User: The target is the PTS EIIB type-4 domain-containing protein from Lacticaseibacillus.

Target sequence: MAIKFARVDERLVHGQIMTSWIKQYPVSHILIIDDALAADEFTSSVLAMSAPADITIDIQPVAKAAEMLQDDSQPDFFVLFKTPVAAAALVKAGAALPSLNIGNMGSAPDRTPLTRRVFANQTERAAMHELQQLGTDVYLQMLPSDRRVAYQQEVRA

Starting minibinder: NPDKKADVKIISSEPIDAENHVFLDVHFARDKKTGIKQAMVGGVQFLPEVGRNDIHFLHYIDLTNDQDLSDDEIVEKAKKKGYEIIAAQ

Predicted structure:
């Protein structure tokens, strides 16, 4: 088992942006880690049905995902989170997360810009900082063609 | 792919952009434990070049006070919401 790629994208598996990332990191399994979504059997089933025949979408709570990511018998994963808070919870639950791509977090009333296209609130920023303190390489990159920018290099205005 | 999850089916599918293969789908299930009807409307694009679907949106249809609706009535309620979401984009 290896984590081929790990990304925060609040839109999860939809959009042309995700098509580009899946081409970059081809897998047979996408692991979505989200406690609320995993508890929603109906929504989880609809998402899983929408996958192509050669890709399995597996939706799991943080605790179960942490167990799976320590099990060498598991397949390689393309890992998705809706929020960096879930990624921090995963690492605290004992899974190794060497790097995390911060992709799509849109504008919201409680969020402020990290870049022109990525926004975060104070809780999300604290989670990204905590991930760095725990040894995760946290970086910003919307598209595979974009320059990779380390999270701590944001300019304060 | 779950063996024992809600028995989800698509009870309506119609084109919203036929050129780009975008469809308005209505998903339906009854909760196996409670018998409660659940519905979801989505805009889904089929991308044959990469062999996957692109989900434009998914929206839960609250049937809490509408458990006596027929399948056709649920489809009409869900379509109405789906077209409202499309118009707001």
């Amino acid at each position: 088992m290896a984590i081929k790629f790990a990304r925060v994208d609040e839109r999860l598996v939809h959009g042309q942006i995700m098509t580009s990332w899946i081409k970059q990191y081809p897998v047979s399994h996408i692991l979505i880690i989200d406690d609320a979504l995993a508890a929603d059997e109906f929504t989880s089933s609809v998402l899983a049905m929408s996958a192509p025949a050669d890709i399995t979408i597996d939706i799991q709570p943080v605790a179960k995902a942490a167990e799976m990511l320590q099990d060498d018998s598991q397949p390689d994963f393309f890992v998705l989170f809706k929020t960096p808070v879930a990624a921090a919870a995963l690492v605290k639950a004992g899974a190794a997360l060497p790097s995390l791509n911060i992709g799509n977090m849109g504008s919201a009333p409680d969020r402020t810009p990290l870049t022109r296209r990525v926004f975060a609130n104070q809780t999300e920023r604290a989670a990204m900082h905590e991930l760095q303190q725990l040894g995760t390489d946290v970086y910003l990159q919307m598209l595979p063609s974009d320059r990779r920018v380390a999270y701590q290099q944001e300019v304060r205005a | 792919n779950p063996d024992k999850k809600a028995d989800v089916k698509i009870i309506s599918s119609e084109p919203i952009d036929a050129e780009n293969h975008v469809f308005l789908d209505v998903h339906f299930a009854r909760d196996k434990k409670t018998g409660i009807k659940q519905a979801m409307v989505g805009g889904v694009q089929f991308l044959p070049e990469v062999g996957r679907n692109d989900i434009h949106f998914l929206h839960y249809i609250d049937l809490t006070n509408d458990q006596d609706l027929s399948d056709d009535e649920i489809v009409e309620k869900a379509k109405k919401k789906g077209y409202e979401i499309i118009a707001a984009q």

All structures and outcomes here are computed predictions, unconfirmed by experiment. Does mutating binder Pro2 to Thr make it less effective at binding the target?

Model: No, it is predicted to be about equally effective. Neither side chain makes lasting contact with the target from this loop. Elsewhere, binder Val8 loses its contact with target Met49 at no apparent cost. The starting design stays in place.

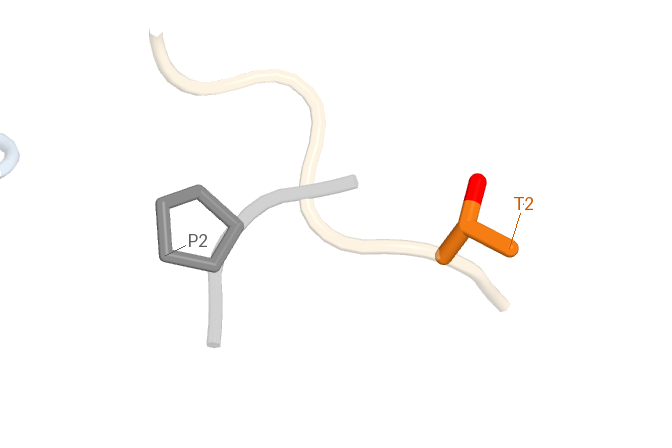
Pro2 to Thr, with the old side chain gray and the new one orange; target residues, otherwise blue, are too distant to appear. Here and below, any dashes link polar atoms that lie close in one sampled model; the text counts only contacts that most of the models share.

User: Does the Phe28 to Trp mutant weaken or strengthen the association with the target?

Model: It greatly weakens the predicted association and is dropped. Phe28, on the binder's second strand, only grazes target Phe42, and with Trp the binder cannot be placed reliably on the target. The larger ring may disturb the binder's own packing.

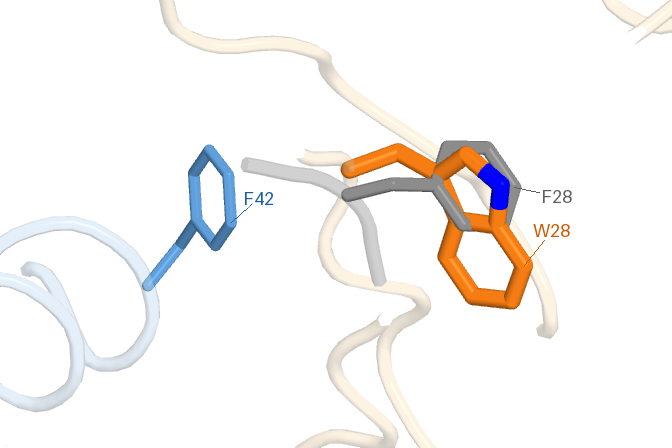
Phe28 to Trp, overlaid on the earlier design's pose, with target Phe42.

User: What's the binding verdict on Asn1 to Thr?

Model: Indifferent: no real change is predicted. Both residues sit at the tip of the binder's opening loop without a persistent hold on the target, so Asn1 stays.

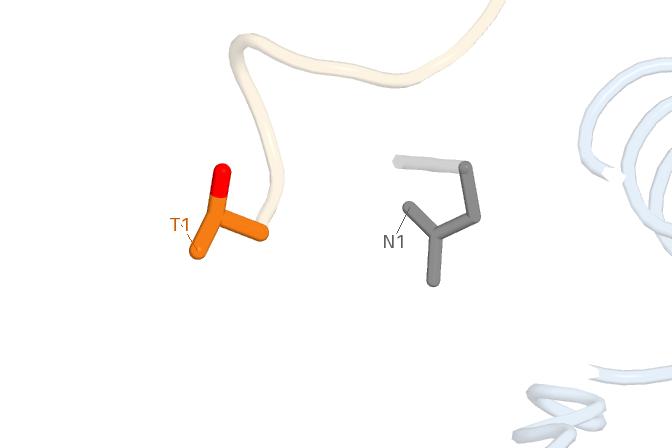
Asn1 to Thr, with no target residue near enough to show.

User: Does His27 to Trp render the binder less effective?

Model: No, it is predicted to be far more effective. His27, on the second strand, rests against target Val46. Trp keeps that contact and also reaches target Phe42 and Met49, while binder Lys5 gains a backbone hydrogen bond to target Glu41. The broad indole ring probably covers this hydrophobic helix face better than the smaller, more polar histidine. This mutant becomes the best design so far.

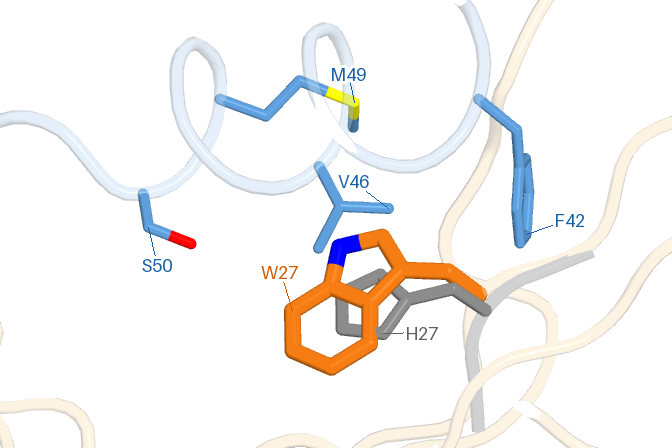
His27 to Trp, with target Phe42, Val46, Met49 and Ser50.

User: With Trp27 in place, does Lys4 to Tyr weaken or strengthen the association?

Model: It weakens it in the prediction. Binder Lys4 lies against target Glu41 from a loop, whereas Tyr hardly reaches it. A flexible, positive side chain plausibly suits that acidic neighbour better. A contact gained between binder Leu58 and target Leu47 does not make up the difference, and Lys4 is kept.

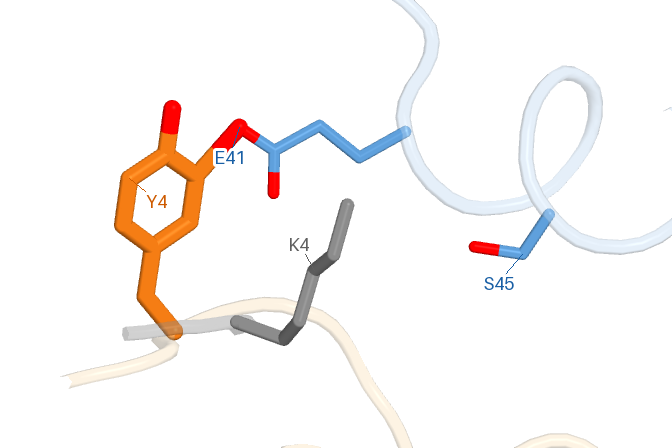
Lys4 to Tyr, with target Glu41 and Ser45.

User: What's the verdict on Val8 to Met?

Model: Unfavorable: much weaker predicted binding. Val8, on the binder's first strand, nestles against target Phe42, Ser45 and Met49. With Met, no dependable arrangement of the complex emerges. Both are hydrophobic, which suggests that valine's particular size and shape matter here. Val8 stays.

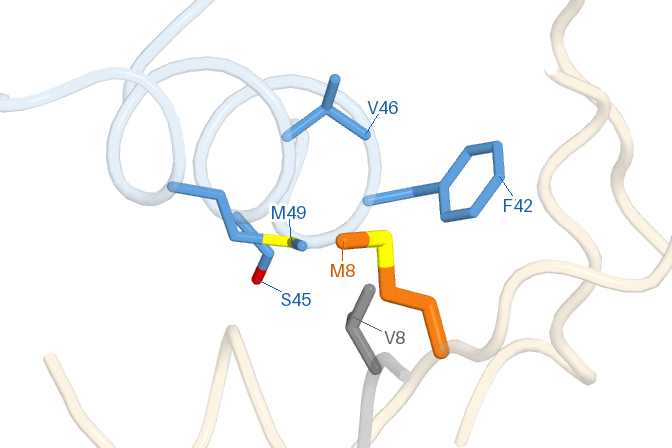
Val8 to Met, with target Phe42, Ser45, Val46 and Met49.

User: Does Ala39 to Val make the binder less effective?

Model: Yes, it is predicted to bind less well than the best design so far and is set aside. On the binder's third strand, Ala and Val alike only brush target Phe42, so the contacts do not explain the loss.

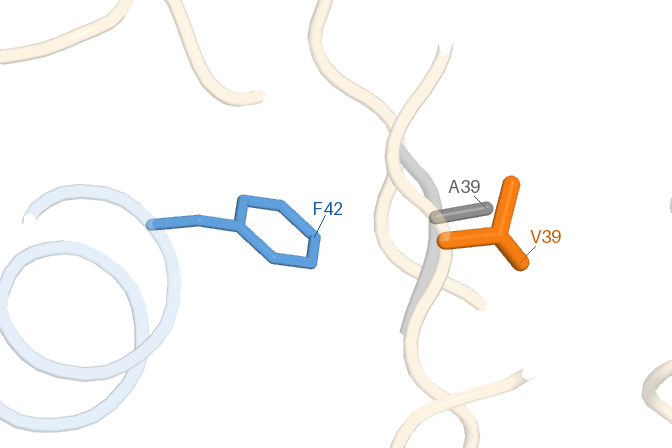
Ala39 to Val, with target Phe42.

User: Does Ala39 to Gly weaken or strengthen the association?

Model: It weakens the modelled association. Contact with target Phe42 remains marginal, and the loss comes even though binder Val50 gains contact with target Thr19 and binder Tyr60 gains a hydrogen bond to target Asp40. Glycine might loosen the strand, but the contacts reveal no cause. Ala39 remains.

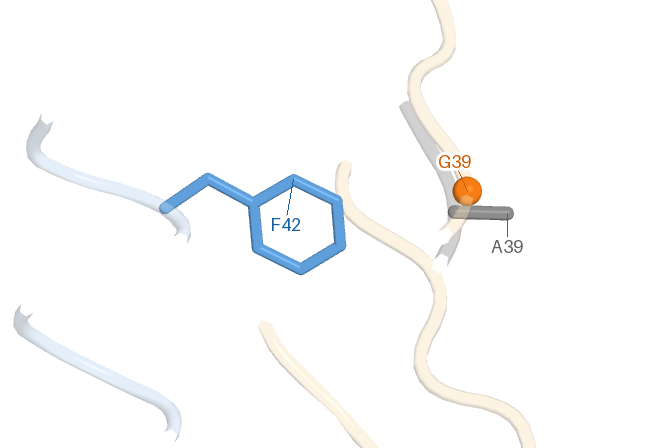
Ala39 to Gly, with target Phe42.

User: What's the binding verdict on Ala39 to Met?

Model: Unfavorable: weaker binding is expected, so it is not kept. Met also just skims target Phe42. Binder Asn53 gains contact with target Ser50 and binder Tyr60 hydrogen bonds to target Asp40, but binder Trp27 and Met40 lose target Met49 and Val46, respectively. That lost hydrophobic packing may contribute, although Val and Gly fare worse than Ala without such losses.

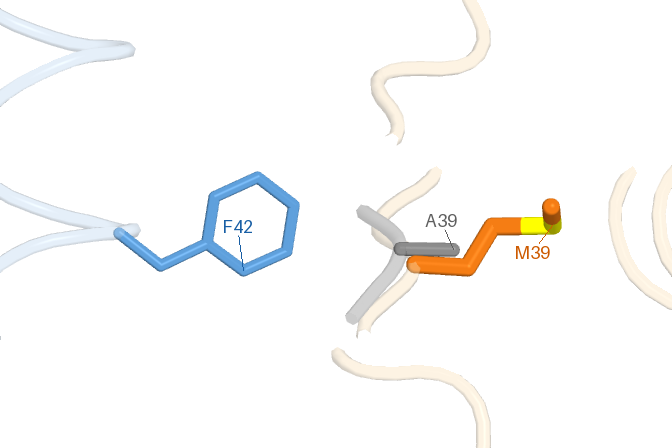
Ala39 to Met, with target Phe42.

User: Does Ala6 to Leu leave the binder less effective?

Model: No, more effective, according to the prediction. Ala6, on the first strand, scarcely meets target Glu41. Leu presses against target Glu41 and Phe42 and makes a backbone hydrogen bond to that glutamate, so its longer side chain probably fills space beside the aromatic ring.

Farther away, binder Arg52 gains a hydrogen bond to the backbone of target Gly15, and binder Asn53 settles against target Ser50 with a hydrogen bond between their backbones. Binder Lys5, Val8 and Met40 give up packing against target Glu41, Met49 and Val46, respectively. The mutant, carrying Leu6 and Trp27, is now the best design so far.

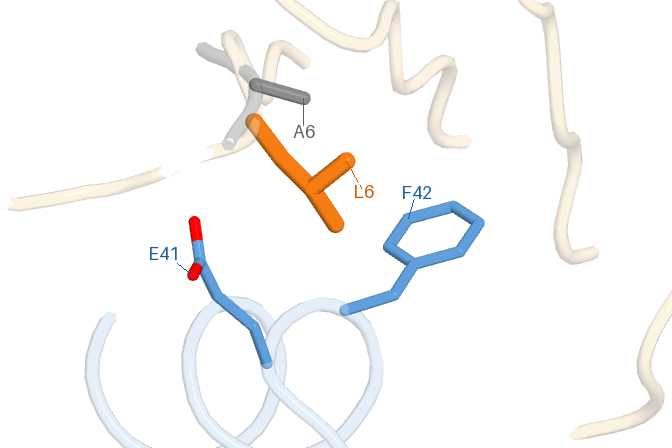
Ala6 to Leu, with target Glu41 and Phe42.

User: Does the Val8 to Ala mutant weaken or strengthen the association?

Model: It sharply weakens the computed association. In the best design so far, Val8 contacts target Phe42 and Ser45, while Ala keeps only Phe42. The hydrogen bonds just gained by binder Arg52 and Asn53 disappear, as does the contact of binder Lys4 with target Glu41. New packing of binder Met40 on target Val46 and binder Asp54 on target Gly15 does not compensate. Since both a longer and a shorter side chain fare badly, Val8 seems to be a close fit, and it is retained.

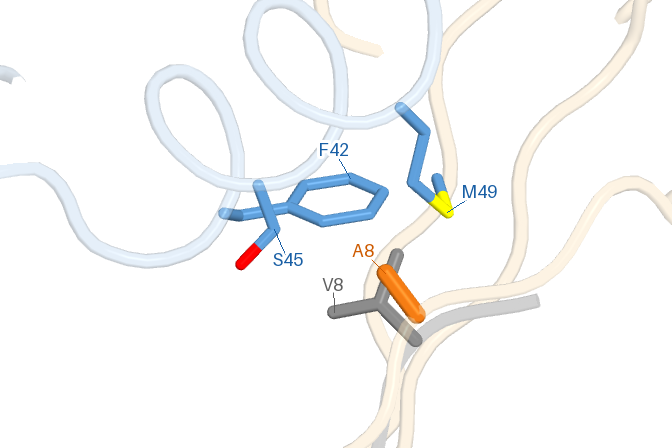
Val8 to Ala, with target Phe42, Ser45 and Met49.

User: What's the verdict on Ala39 to Ile?

Model: Indifferent: predicted binding is about the same, and Ala39 stays. Ile, like Ala, makes only glancing contact with target Phe42. Binder Tyr60 gains a hydrogen bond to target Asp40, while binder Ile55 loses its backbone hydrogen bond to target Arg11. The contacts leave it unclear why Ile is tolerated when Val is not, and the comparison is imperfect because this mutant also carries Leu6.

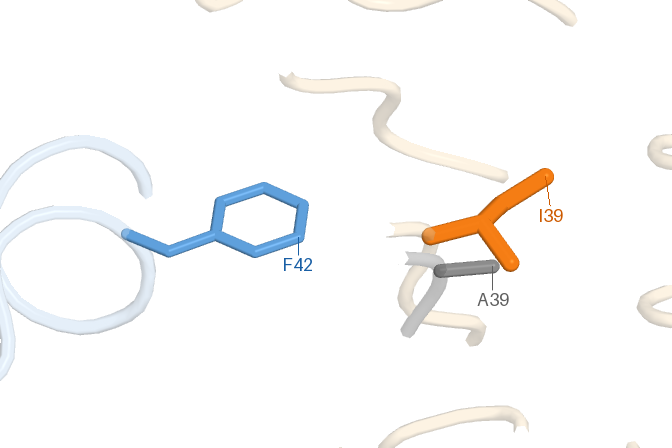
Ala39 to Ile, with target Phe42.

User: Does Asn65 to Lys render the binder less effective?

Model: No, it is expected to bind about as well. Neither residue engages the target consistently from this binder loop, so the added charge probably has no partner there. Asn65 is kept.

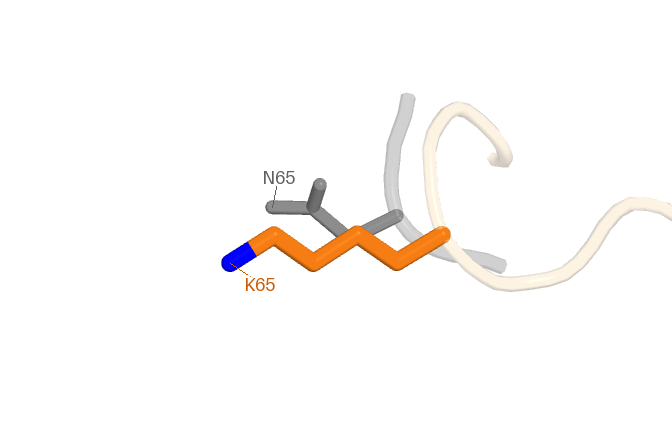
Asn65 to Lys, with no target residue close enough to draw.

User: Does Met40 to Leu weaken or strengthen the association?

Model: It does neither in the prediction. Met40, on the binder's third strand, touches target Phe42 and Thr43, and Leu retains only Phe42. Hydrophobic contact with that ring may be what counts, and either side chain supplies it. Met40 stays.

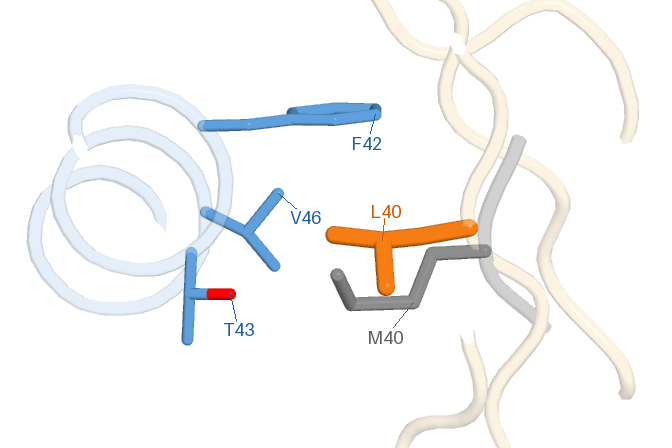
Met40 to Leu, with target Phe42, Thr43 and Val46.

User: What's the binding verdict on Arg52 to Phe?

Model: Favorable: stronger predicted binding. Arg52, on the binder's fourth strand, hydrogen bonds to target Thr19 and the backbones of target Val13 and Gly15, and leans on target Pro52. Phe gives up those bonds and lodges among target Val13, Met18, Ile22, Ile30, Ala51, Pro52 and Ile55. Meanwhile, the binder's own Ile55 loses its backbone hydrogen bond to target Arg11 and its contact with target His14.

Burying an aromatic ring in this nonpolar pocket probably outweighs the lost hydrogen bonds, for which water competes. The mutation is carried forward.

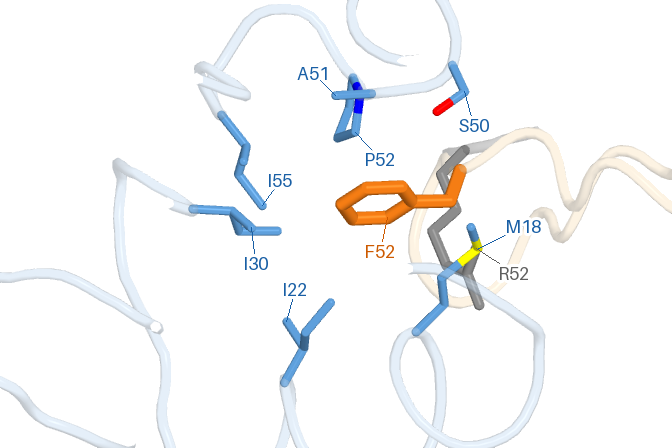
Arg52 to Phe, with target Met18, Ile22, Ile30, Ser50, Ala51, Pro52 and Ile55.

User: Which design is best overall?

Model: The one combining Ala6 to Leu, His27 to Trp and Arg52 to Phe. It is predicted to bind far better than the start, with a confidently modelled interface.

Final sequence: NPDKKLDVKIISSEPIDAENHVFLDVWFARDKKTGIKQAMVGGVQFLPEVGFNDIHFLHYIDLTNDQDLSDDEIVEKAKKKGYEIIAAQ

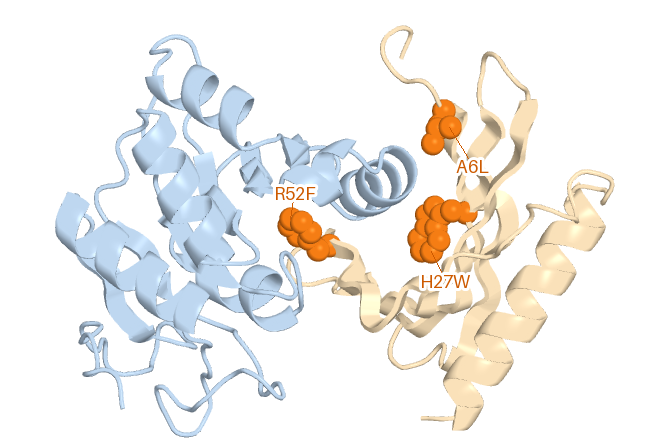
The final complex, with the target pale blue, the binder pale orange and the side chains that differ from the start as orange spheres.

User: What does this target want from a binder?

Model: The predictions favor hydrophobic coverage of two patches. One is the target helix face bearing Phe42, Val46 and Met49. It suits a large aromatic at binder position 27, leucine at 6 and a snug valine at 8, with either Met or Leu at 40. Binder Ile10, Ala29, Gln38 and Leu58 complete that surface. The other is the pocket around target Met18, Ile22 and Pro52, which prefers phenylalanine to arginine at binder position 52.

Polar contacts border these patches. Binder Lys4 lies against target Glu41, which also takes backbone hydrogen bonds from binder Lys5 and Leu6. Binder Glu49 forms a salt bridge with target Lys23, and binder Asn53 and Asp54 hydrogen bond to the target backbone, though no mutant tests these last positions directly.

The predictions disfavor Met or Ala at binder position 8, Trp at 28 and Tyr at 4, and no replacement tried at 39 improves on Ala. Mutations at loop positions 1, 2 and 65, away from the target, offer no predicted gain.